# Mutating a minibinder against a Nonlabens thiol:disulfide interchange protein

The target is a thiol:disulfide interchange protein from Nonlabens.

Target sequence: MKKLIFLAAILCFAFAKAQTELPQLSLKNIKGKKINIQDLSKDKPVVLSFWATWCTPCMRELDAIKEHYADKQEQFGFEVVAIATDDARTKQRVKTESMGRNWPYEILLDTKNEIIRSLGNPQIPLTLIVKNNKIVYRHSSFTPGAELELFEEFKKHLN

Starting binder sequence: SDEEQLELMLERQEAMKKQLKDYIKKLKESPPGSESAKWYRENVEHARKHIIINEIDIILAINN

A model of the two together, with the target as the first chain:
Amino acid sequence: MKKLIFLAAILCFAFAKAQTELPQLSLKNIKGKKINIQDLSKDKPVVLSFWATWCTPCMRELDAIKEHYADKQEQFGFEVVAIATDDARTKQRVKTESMGRNWPYEILLDTKNEIIRSLGNPQIPLTLIVKNNKIVYRHSSFTPGAELELFEEFKKHLN
Amino acid sequence: SDEEQLELMLERQEAMKKQLKDYIKKLKESPPGSESAKWYRENVEHARKHIIINEIDIILAINN
Repeated sequence: MKKLIFLAAILCFAFAKAQTELPQLSLKNIKGKKINIQDLSKDKPVVLSFWATWCTPCMRELDAIKEHYADKQEQFGFEVVAIATDDARTKQRVKTESMGRNWPYEILLDTKNEIIRSLGNPQIPLTLIVKNNKIVYRHSSFTPGAELELFEEFKKHLN
Repeated sequence: SDEEQLELMLERQEAMKKQLKDYIKKLKESPPGSESAKWYRENVEHARKHIIINEIDIILAINN
């Protein structure tokens, strides 16, 4: 009985330690600079927010986060990298849309949807908190007010 | 490639249809006249629009 409980605890711990890692890849930002995804969360957690120019609820989430962004960055280093999933049909709208909304975020182009497809092609809006290239929090969808819960969730991973 | 682009569009169509079904369910569960009902109604309308746009683009790509 104790050995079986101990083995079950090891298996549960192993599953918790086998958190999904993001793929090793580089994406261009809207200025054309290559950014290595694995480097984004090397020293601290980062929020990855998956959006598209055709995704109204995605953009409303990023607008809602913007209203608090400077304060949360100052208070506890809150940081968002917005990953655009626009394909070849709409990728050229990403820069214009983000600039028109005065978003303060680093914005990366994942035109082939490599990251989100590697995660089983979930629906957007998709919000991840990533630390050392491992996903420590995952949430799909947005309803107004949920950004407040995201700030609290981010603080849990600061240690 | 054109084949990779078509595959991506088909995958997006399936994901958007699933999302529409979820929004319709959430709308039905929302109290009438609530802010939640307004939110899900807007998302139902948005999802339907983009499903139609994406379907047209798929048909055009197949018939090219």

All structures and binding outcomes here are computed predictions, and none has been tested by experiment.

Round 1. E14A/Q19N/K21A is made on the starting design. The binder's Q19 lies against the target's Q123 and hydrogen-bonds to the backbone of I124, while E14 and K21 make no lasting contact. What these mutations are predicted to do is weaken binding sharply. The variant cannot be placed reliably on the target, so there are no new contacts to read. Shortening residue 19 may matter, but no single mutation can be blamed. The starting design remains the running best.

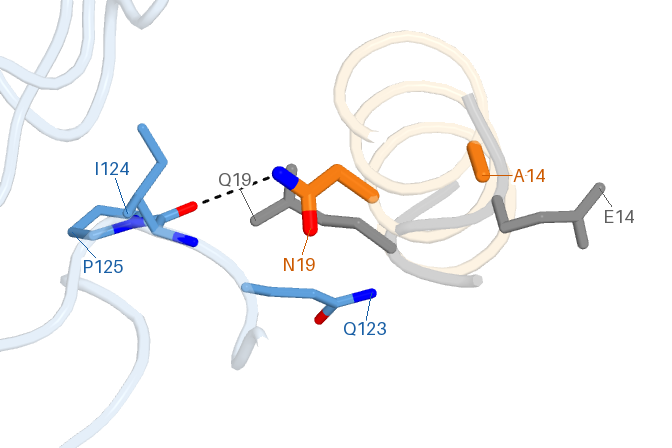
Q19N and E14A near the target's Q123, I124 and P125, with old side chains in gray, new ones in orange and target residues in blue. These views use one predicted model apiece and draw its polar contacts as dashes; some don't hold up in repeat predictions, and the text doesn't count them.

Round 2. In R12E/I53E, the binder gives up an arginine that rests on the target's W54 and an isoleucine with no steady contact. The predicted association is favored over the running best, and both mutations are kept. E12 still touches W54 and forms a salt bridge with the target's R89, although it sits near the like-charged D87. The binder's H50 loses its hydrogen bond to the W54 backbone. The bridge could contribute, but so could E53, even though it stays clear of the target.

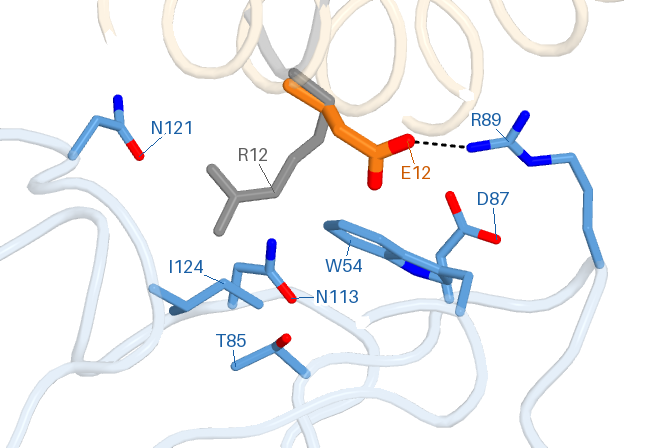
R12E among the target's W54, D87 and R89.

Round 3. D22Q/H46F changes a binder aspartate that grazes the target's Q123 and a histidine that sits against T56. Introducing the pair is predicted to lower binding greatly, and it is dropped. Q22 still only grazes Q123. F46 spreads across the target's W54, T56 and M59, while the binder's N43 loses contact with the target's P57. The phenyl ring may shift the second helix, and it lacks histidine's ability to hydrogen-bond, though its effect is not separated from that of D22Q.

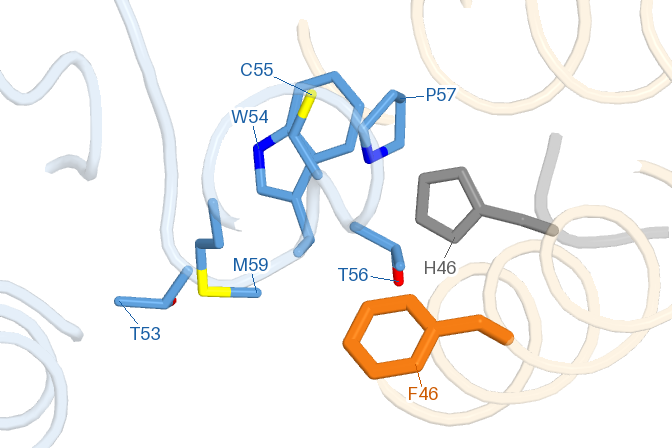
H46F beside the target's W54, T56 and M59.

Round 4. A15I enlarges a first-helix alanine that only just reaches the target's Q123. The computed verdict is that it stabilizes binding, so it joins the running best. I15 fits against the target's N121 and Q123, and the binder's E11 gains a hydrogen bond to N121. The larger nonpolar side chain probably fills space beside this loop that a methyl group leaves open.

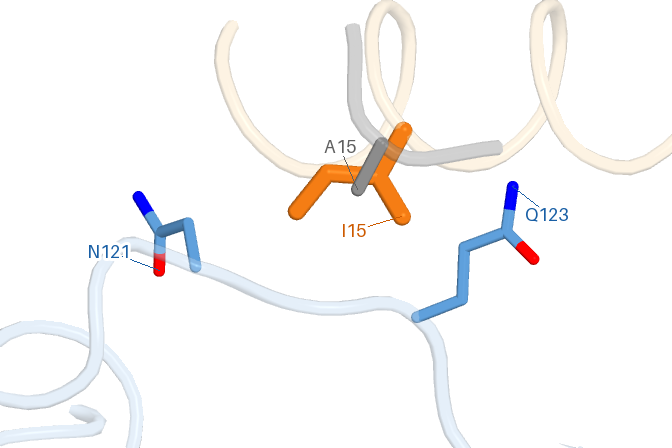
A15I next to the target's N121 and Q123.

Round 5. K18Q/D22S/N43D alters three binder residues: K18 brushes the target's Q123, D22 now hydrogen-bonds to it, and N43 rests on the target's P57. The predicted effect is to weaken binding, and the set is discarded. D43 gains a hydrogen bond to the target's T56 and a salt bridge with R60. However, Q18 still only brushes Q123, S22 loses contact, and the binder's I15 and Q19 no longer press against that residue. Losses along this loop may outweigh the new bonds.

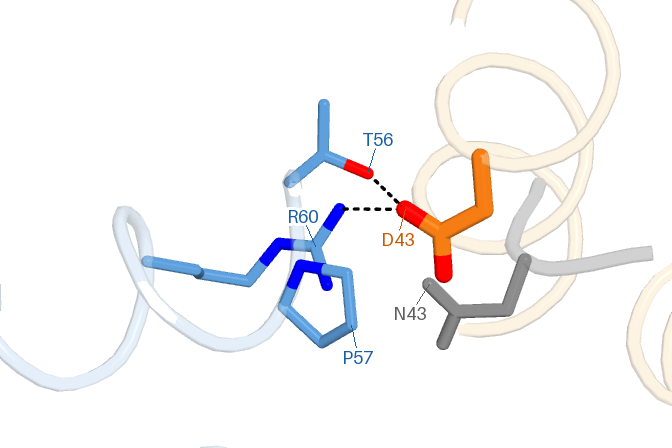
N43D facing the target's T56, P57 and R60.

Round 6. Q19N is tried alone, shortening the binder glutamine that touches the target's Q123 and bonds to the I124 backbone. For this binder, the modelled association is disfavored relative to the running best, which stands. N19 keeps both contacts and adds a hydrogen bond to Q123. Elsewhere, the binder's Q5, I15 and D57 lose their packing against the target's D87, Q123 and R89, respectively. In this background, the shorter side chain may hold its partners at the cost of fit further along the interface.

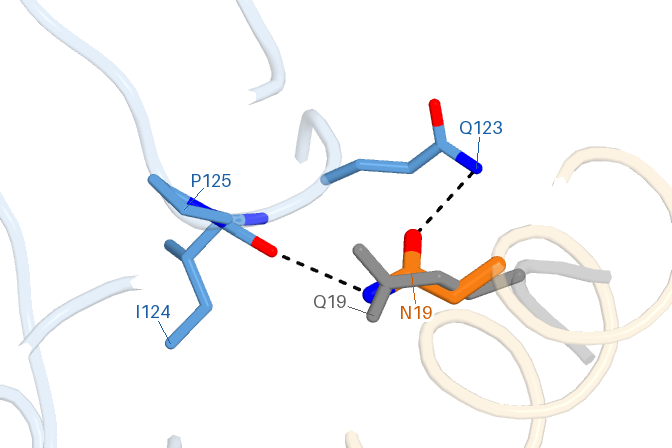
Q19N beside the target's Q123, I124 and P125.

Round 7. K18Y/W39L/N54Y includes the binder's W39, which covers the target's P57, R60, F142, T143 and P144 and hydrogen-bonds to the F142 backbone. The binder's K18 skims Q123, and its N54 hydrogen-bonds to R89. Introducing these mutations is expected to lower binding severely, and they are set aside. No dependable complex emerges. Leucine has neither the breadth nor the ring NH of tryptophan, making W39L a natural suspect, but either tyrosine could also be responsible.

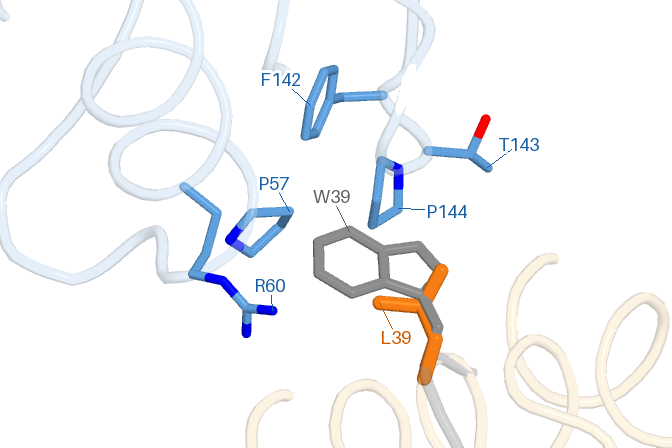
W39L overlaid on the earlier design's pose, with the target's P57, R60, F142, T143 and P144.

Round 8. L8Y replaces a binder leucine nestled against the target's K112, N113 and R117. The prediction classes it as strongly destabilizing for binding, so L8 stays. The variant has no trustworthy placement on the target. Lysine and arginine have hydrocarbon stems that can shelter a leucine, and a long, rigid tyrosine ring is probably too large for the same space.

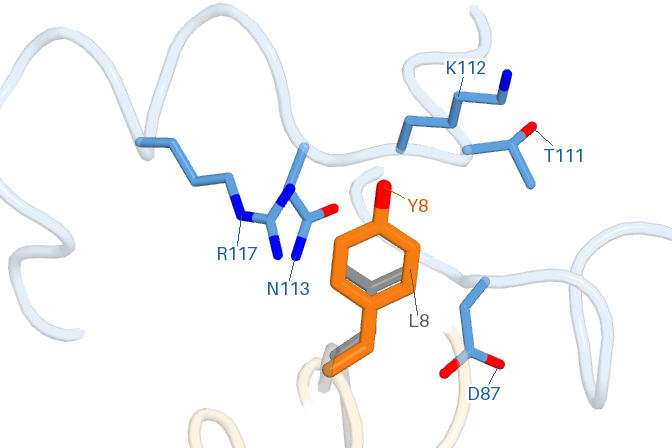
L8Y overlaid on the earlier design's pose, near the target's K112, N113 and R117.

Round 9. L8V/Q19E shrinks that same leucine and puts a charge on the binder glutamine that contacts the target's Q123 and I124 backbone. What the pair does in the prediction is weaken binding drastically, and neither mutation is kept. Again the binding position is unresolved. Valine has less reach than leucine and suits a helix less well, while glutamate cannot donate a hydrogen bond as glutamine can. Either change could account for the result.

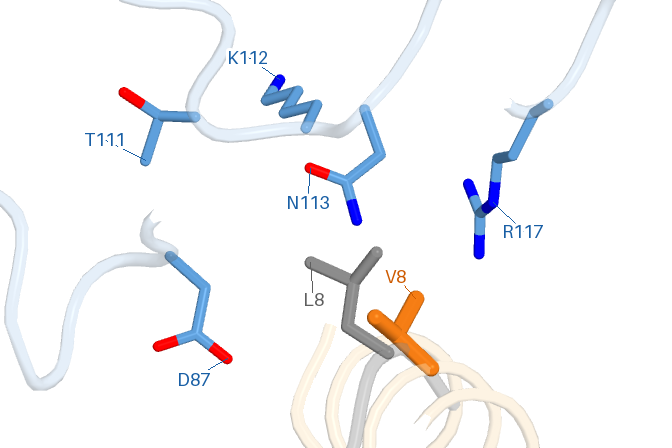
L8V overlaid on the earlier design's pose, near the target's K112, N113 and R117.

Round 10. K26G removes a side chain in the binder's first helix that has no steady contact with the target. The computed association is heavily disfavored relative to the running best, and the lysine is retained. No reliable complex is found, and lost contacts do not explain why. Glycine makes a backbone more flexible, so it may loosen the helix that holds the contacting residues in place.

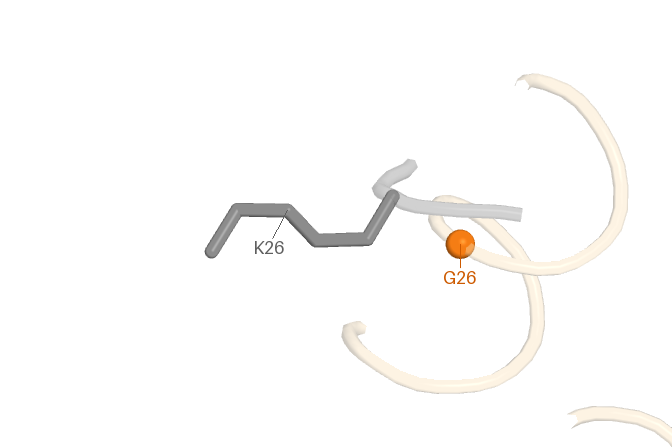
K26G on the binder, with no target residue close enough to be drawn.

Round 11. Q5L/Q19N/N43D combines a new mutation with two seen earlier. The binder's Q5 touches and hydrogen-bonds to the target's D87, Q19 engages Q123 and the I124 backbone, and N43 rests on P57. Introducing all three is predicted to raise binding, and this becomes the running best. L5 lies against the target's D87 and R89, N19 hydrogen-bonds to Q123 and the I124 backbone, and D43 adds a salt bridge with R60 while still touching P57. The binder's I15 shifts from N121 and Q123 to the target's W54, its K18 settles against Q123, and its Y23 meets P57. Since Q19N alone is unfavorable, the gain probably depends on L5, D43 or their interplay with N19.

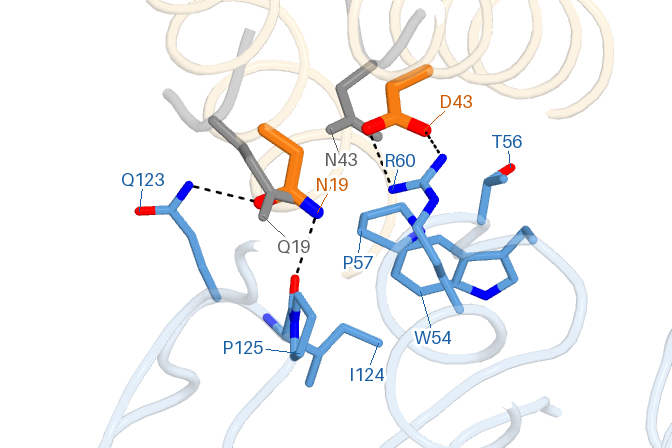
Q19N and N43D with the target's P57, R60, Q123 and I124.

Round 12. L8I/D22E/H50N changes the binder's leucine against the target's K112, N113 and R117, its aspartate bonded to Q123, and its histidine on W54. The modelled verdict is that this destabilizes binding, so the running best is unchanged. E22 keeps the hydrogen bond, and N50 trades packing for a bond to the W54 backbone. I8 reaches only K112, and the binder's I15 leaves W54. Poorer packing is a likely cause, in keeping with the earlier variants at position 8, though the mutations are not separated.

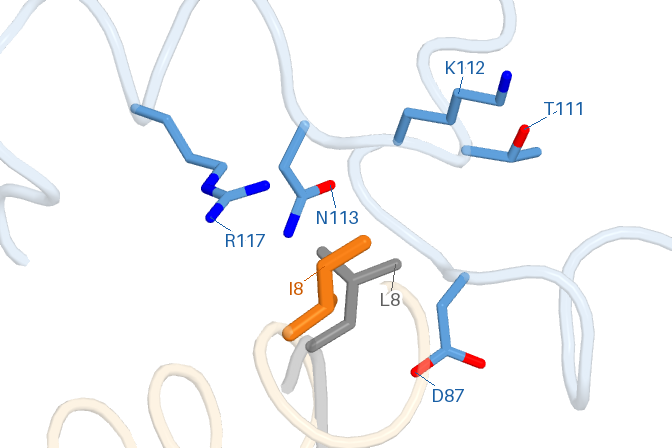
L8I beside the target's K112, N113 and R117.

Round 13. D43L replaces the binder aspartate that touches the target's P57 and pairs with R60. Its predicted effect is to weaken binding, so D43 stays. L43 still touches P57 but cannot form the salt bridge, and the binder's Y23 loses P57 while I15 moves from the target's W54 to N121. This single mutation suggests that an acid suits the spot beside R60 better than a nonpolar group, even though D43 is not enough to rescue round 5.

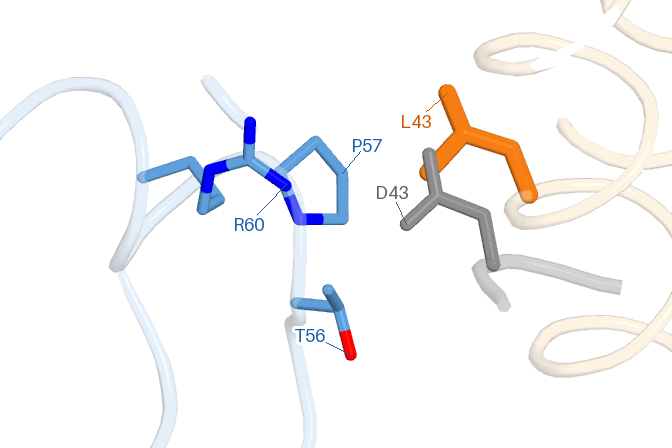
D43L facing the target's T56, P57 and R60.

Round 14. E42R reverses the charge of a binder glutamate that now makes only glancing contact with the target's R60. The predicted association is strongly disfavored relative to the running best, and the mutation is dropped. R42 has no steady target contact, and the binder's E11 loses its hydrogen bond to N121. These changes seem small for so large an effect. Charges act at a distance, however, so replacing attraction to R60 with repulsion could be costly without any direct contact.

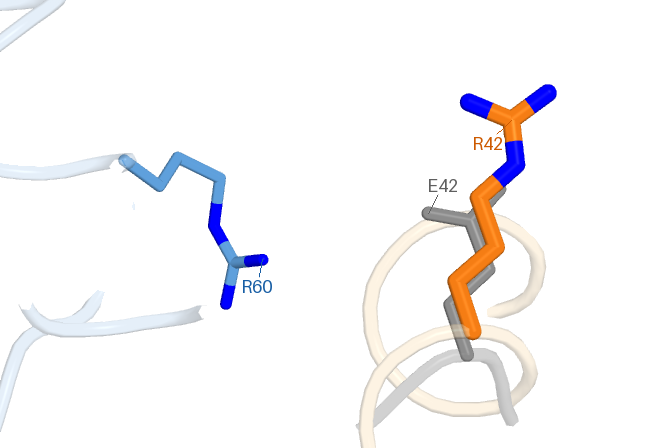
E42R near the target's R60.

Round 15. D22N/K26Q/E42R repeats that reversal near the target's R60 and also neutralizes the binder's D22, bonded to Q123, and K26, which now skims S141. Introducing the set is predicted to lower binding substantially, and it is not kept. None of the new side chains holds a contact with the target. E42R alone already carries a large penalty, so little can be concluded about the other mutations except that they do not rescue it.

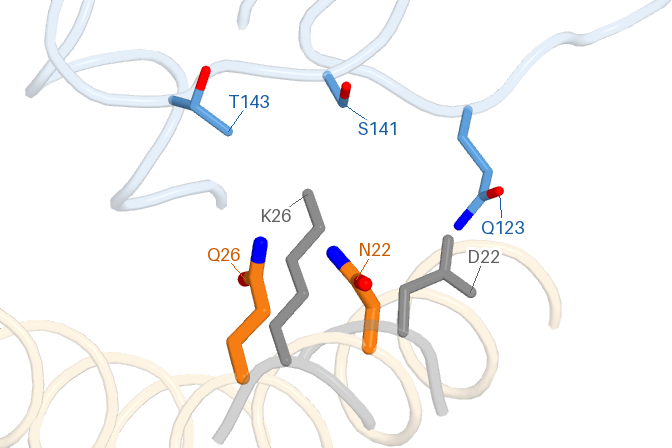
D22N and K26Q near the target's Q123, S141 and T143.

Round 16. D22L/Y23L puts leucines in place of the binder aspartate bonded to the target's Q123 and the tyrosine lying on P57. The pair is computed to destabilize binding and is discarded. L23 keeps contact with P57, but L22 cannot hydrogen-bond and merely brushes the target's S141. Either the lost bond or the lost aromatic ring could matter, since prolines often pack well against such rings.

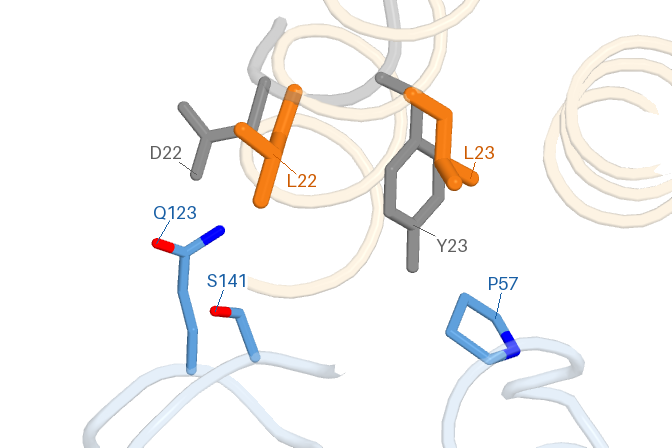
D22L and Y23L with the target's P57, Q123 and S141.

Round 17. E12K/I15V reverses the binder charge that pairs with the target's R89 and sits near D87, and trims the isoleucine on W54. What the pair is predicted to do is leave binding about as it is, so the running best stands. K12 and V15 both touch the target's W54, with K12 now near the like-charged R89, and the binder gains contacts with T56 and Q123. These may offset the lost salt bridge. Position 12 appears to accept either charge, perhaps because the target offers both nearby, which cautions against crediting round 2 to the bridge alone.

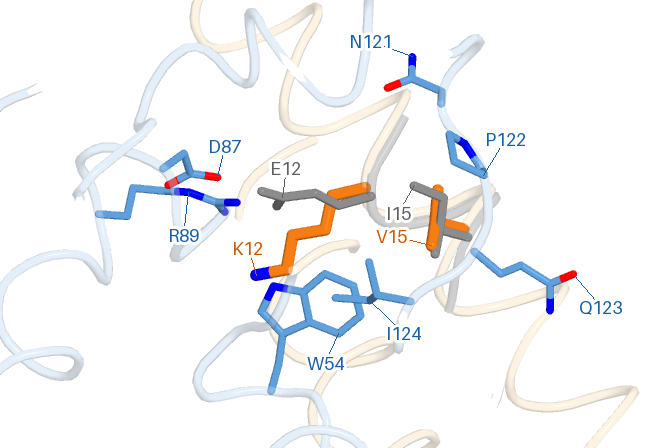
E12K and I15V among the target's W54, D87, R89 and Q123.

Round 18. E12Y/I15M changes the same binder residues, the glutamate paired with the target's R89 and the isoleucine against W54. For this binder, the modelled association is far less favorable than for the running best, and both mutations are dropped. The complex is too uncertain for contacts to be read. A tyrosine ring and a longer methionine, one helical turn apart, may crowd the space around W54, but their effects cannot be told apart.

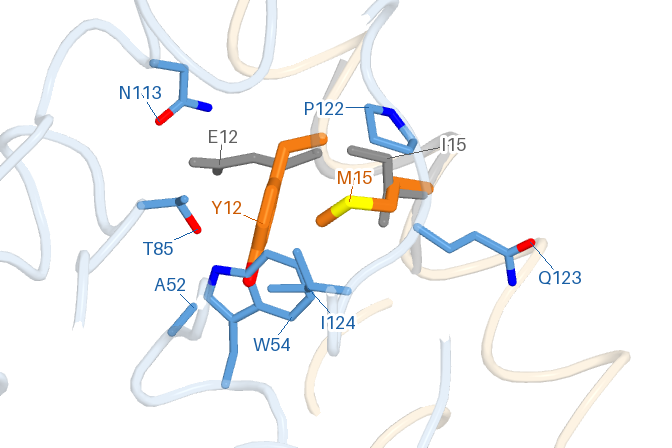
E12Y and I15M overlaid on the earlier design's pose, near the target's W54, N113, Q123 and I124.

Round 19. Y40F removes the hydroxyl from a binder tyrosine that only lightly touches the target's T143. Introducing it is predicted to leave binding essentially intact, and the running best keeps Y40. F40 makes no steady contact with the target, which suggests that the hydroxyl and its marginal contact contribute little.

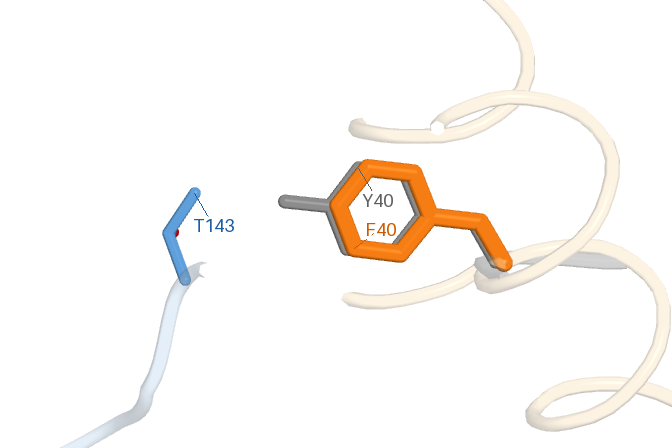
Y40F near the target's T143.

The best design overall is the one from round 11, carrying Q5L/R12E/A15I/Q19N/N43D/I53E. Its interface is modelled with confidence, and its predicted binding is far better than that of the starting design.

Final binder sequence: SDEELLELMLEEQEIMKKNLKDYIKKLKESPPGSESAKWYREDVEHARKHIIENEIDIILAINN

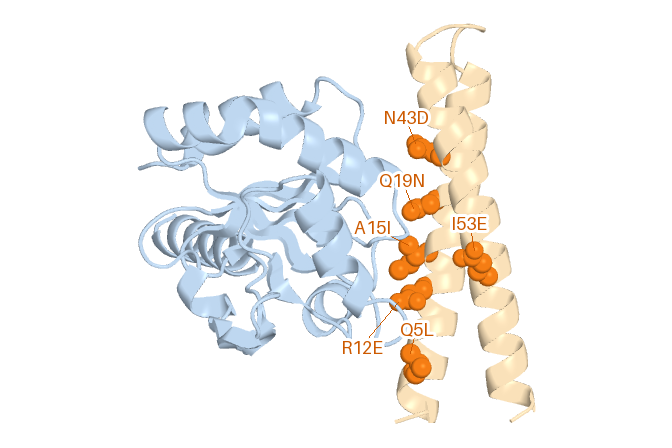
The whole final complex, with the target in pale blue, the binder in pale orange and side chains that differ from the start as orange spheres.

On the binder's first helix, the predictions favor well-fitted nonpolar side chains. Leucine suits position 8, against the target's K112, N113 and R117, and position 15 prefers isoleucine to alanine, with valine tolerated alongside K12. The binder's I15, M16 and H50 gather around the target's W54, while L5 and M9 lie against R89. The target's Q123 and I124 backbone call for polar partners, supplied by the binder's D22 and an amide at 19, where asparagine is favored only in combination with Q5L/N43D.

The predictions also favor acids facing the target's arginines. The clearest evidence is near R60, where the binder's E42 and D43 are each costly to replace. The binder's E11 pairs with R117, and its E12 and D57 pair with R89, although the charge at 12 appears negotiable. The final model also rests on the binder's W39 against R60 and P144, Y23 against P57, H46 bonded to T56 and N54 bonded to R89, though none of these is tested alone.

The changes to avoid, as predicted, are tyrosine at binder position 8, arginine at 42, leucine at 43 and glycine at 26. Branched replacements at 8, loss of D22 or W39, phenylalanine at 46 and added bulk at 12 and 15 are also suspect, although they appear only in combinations.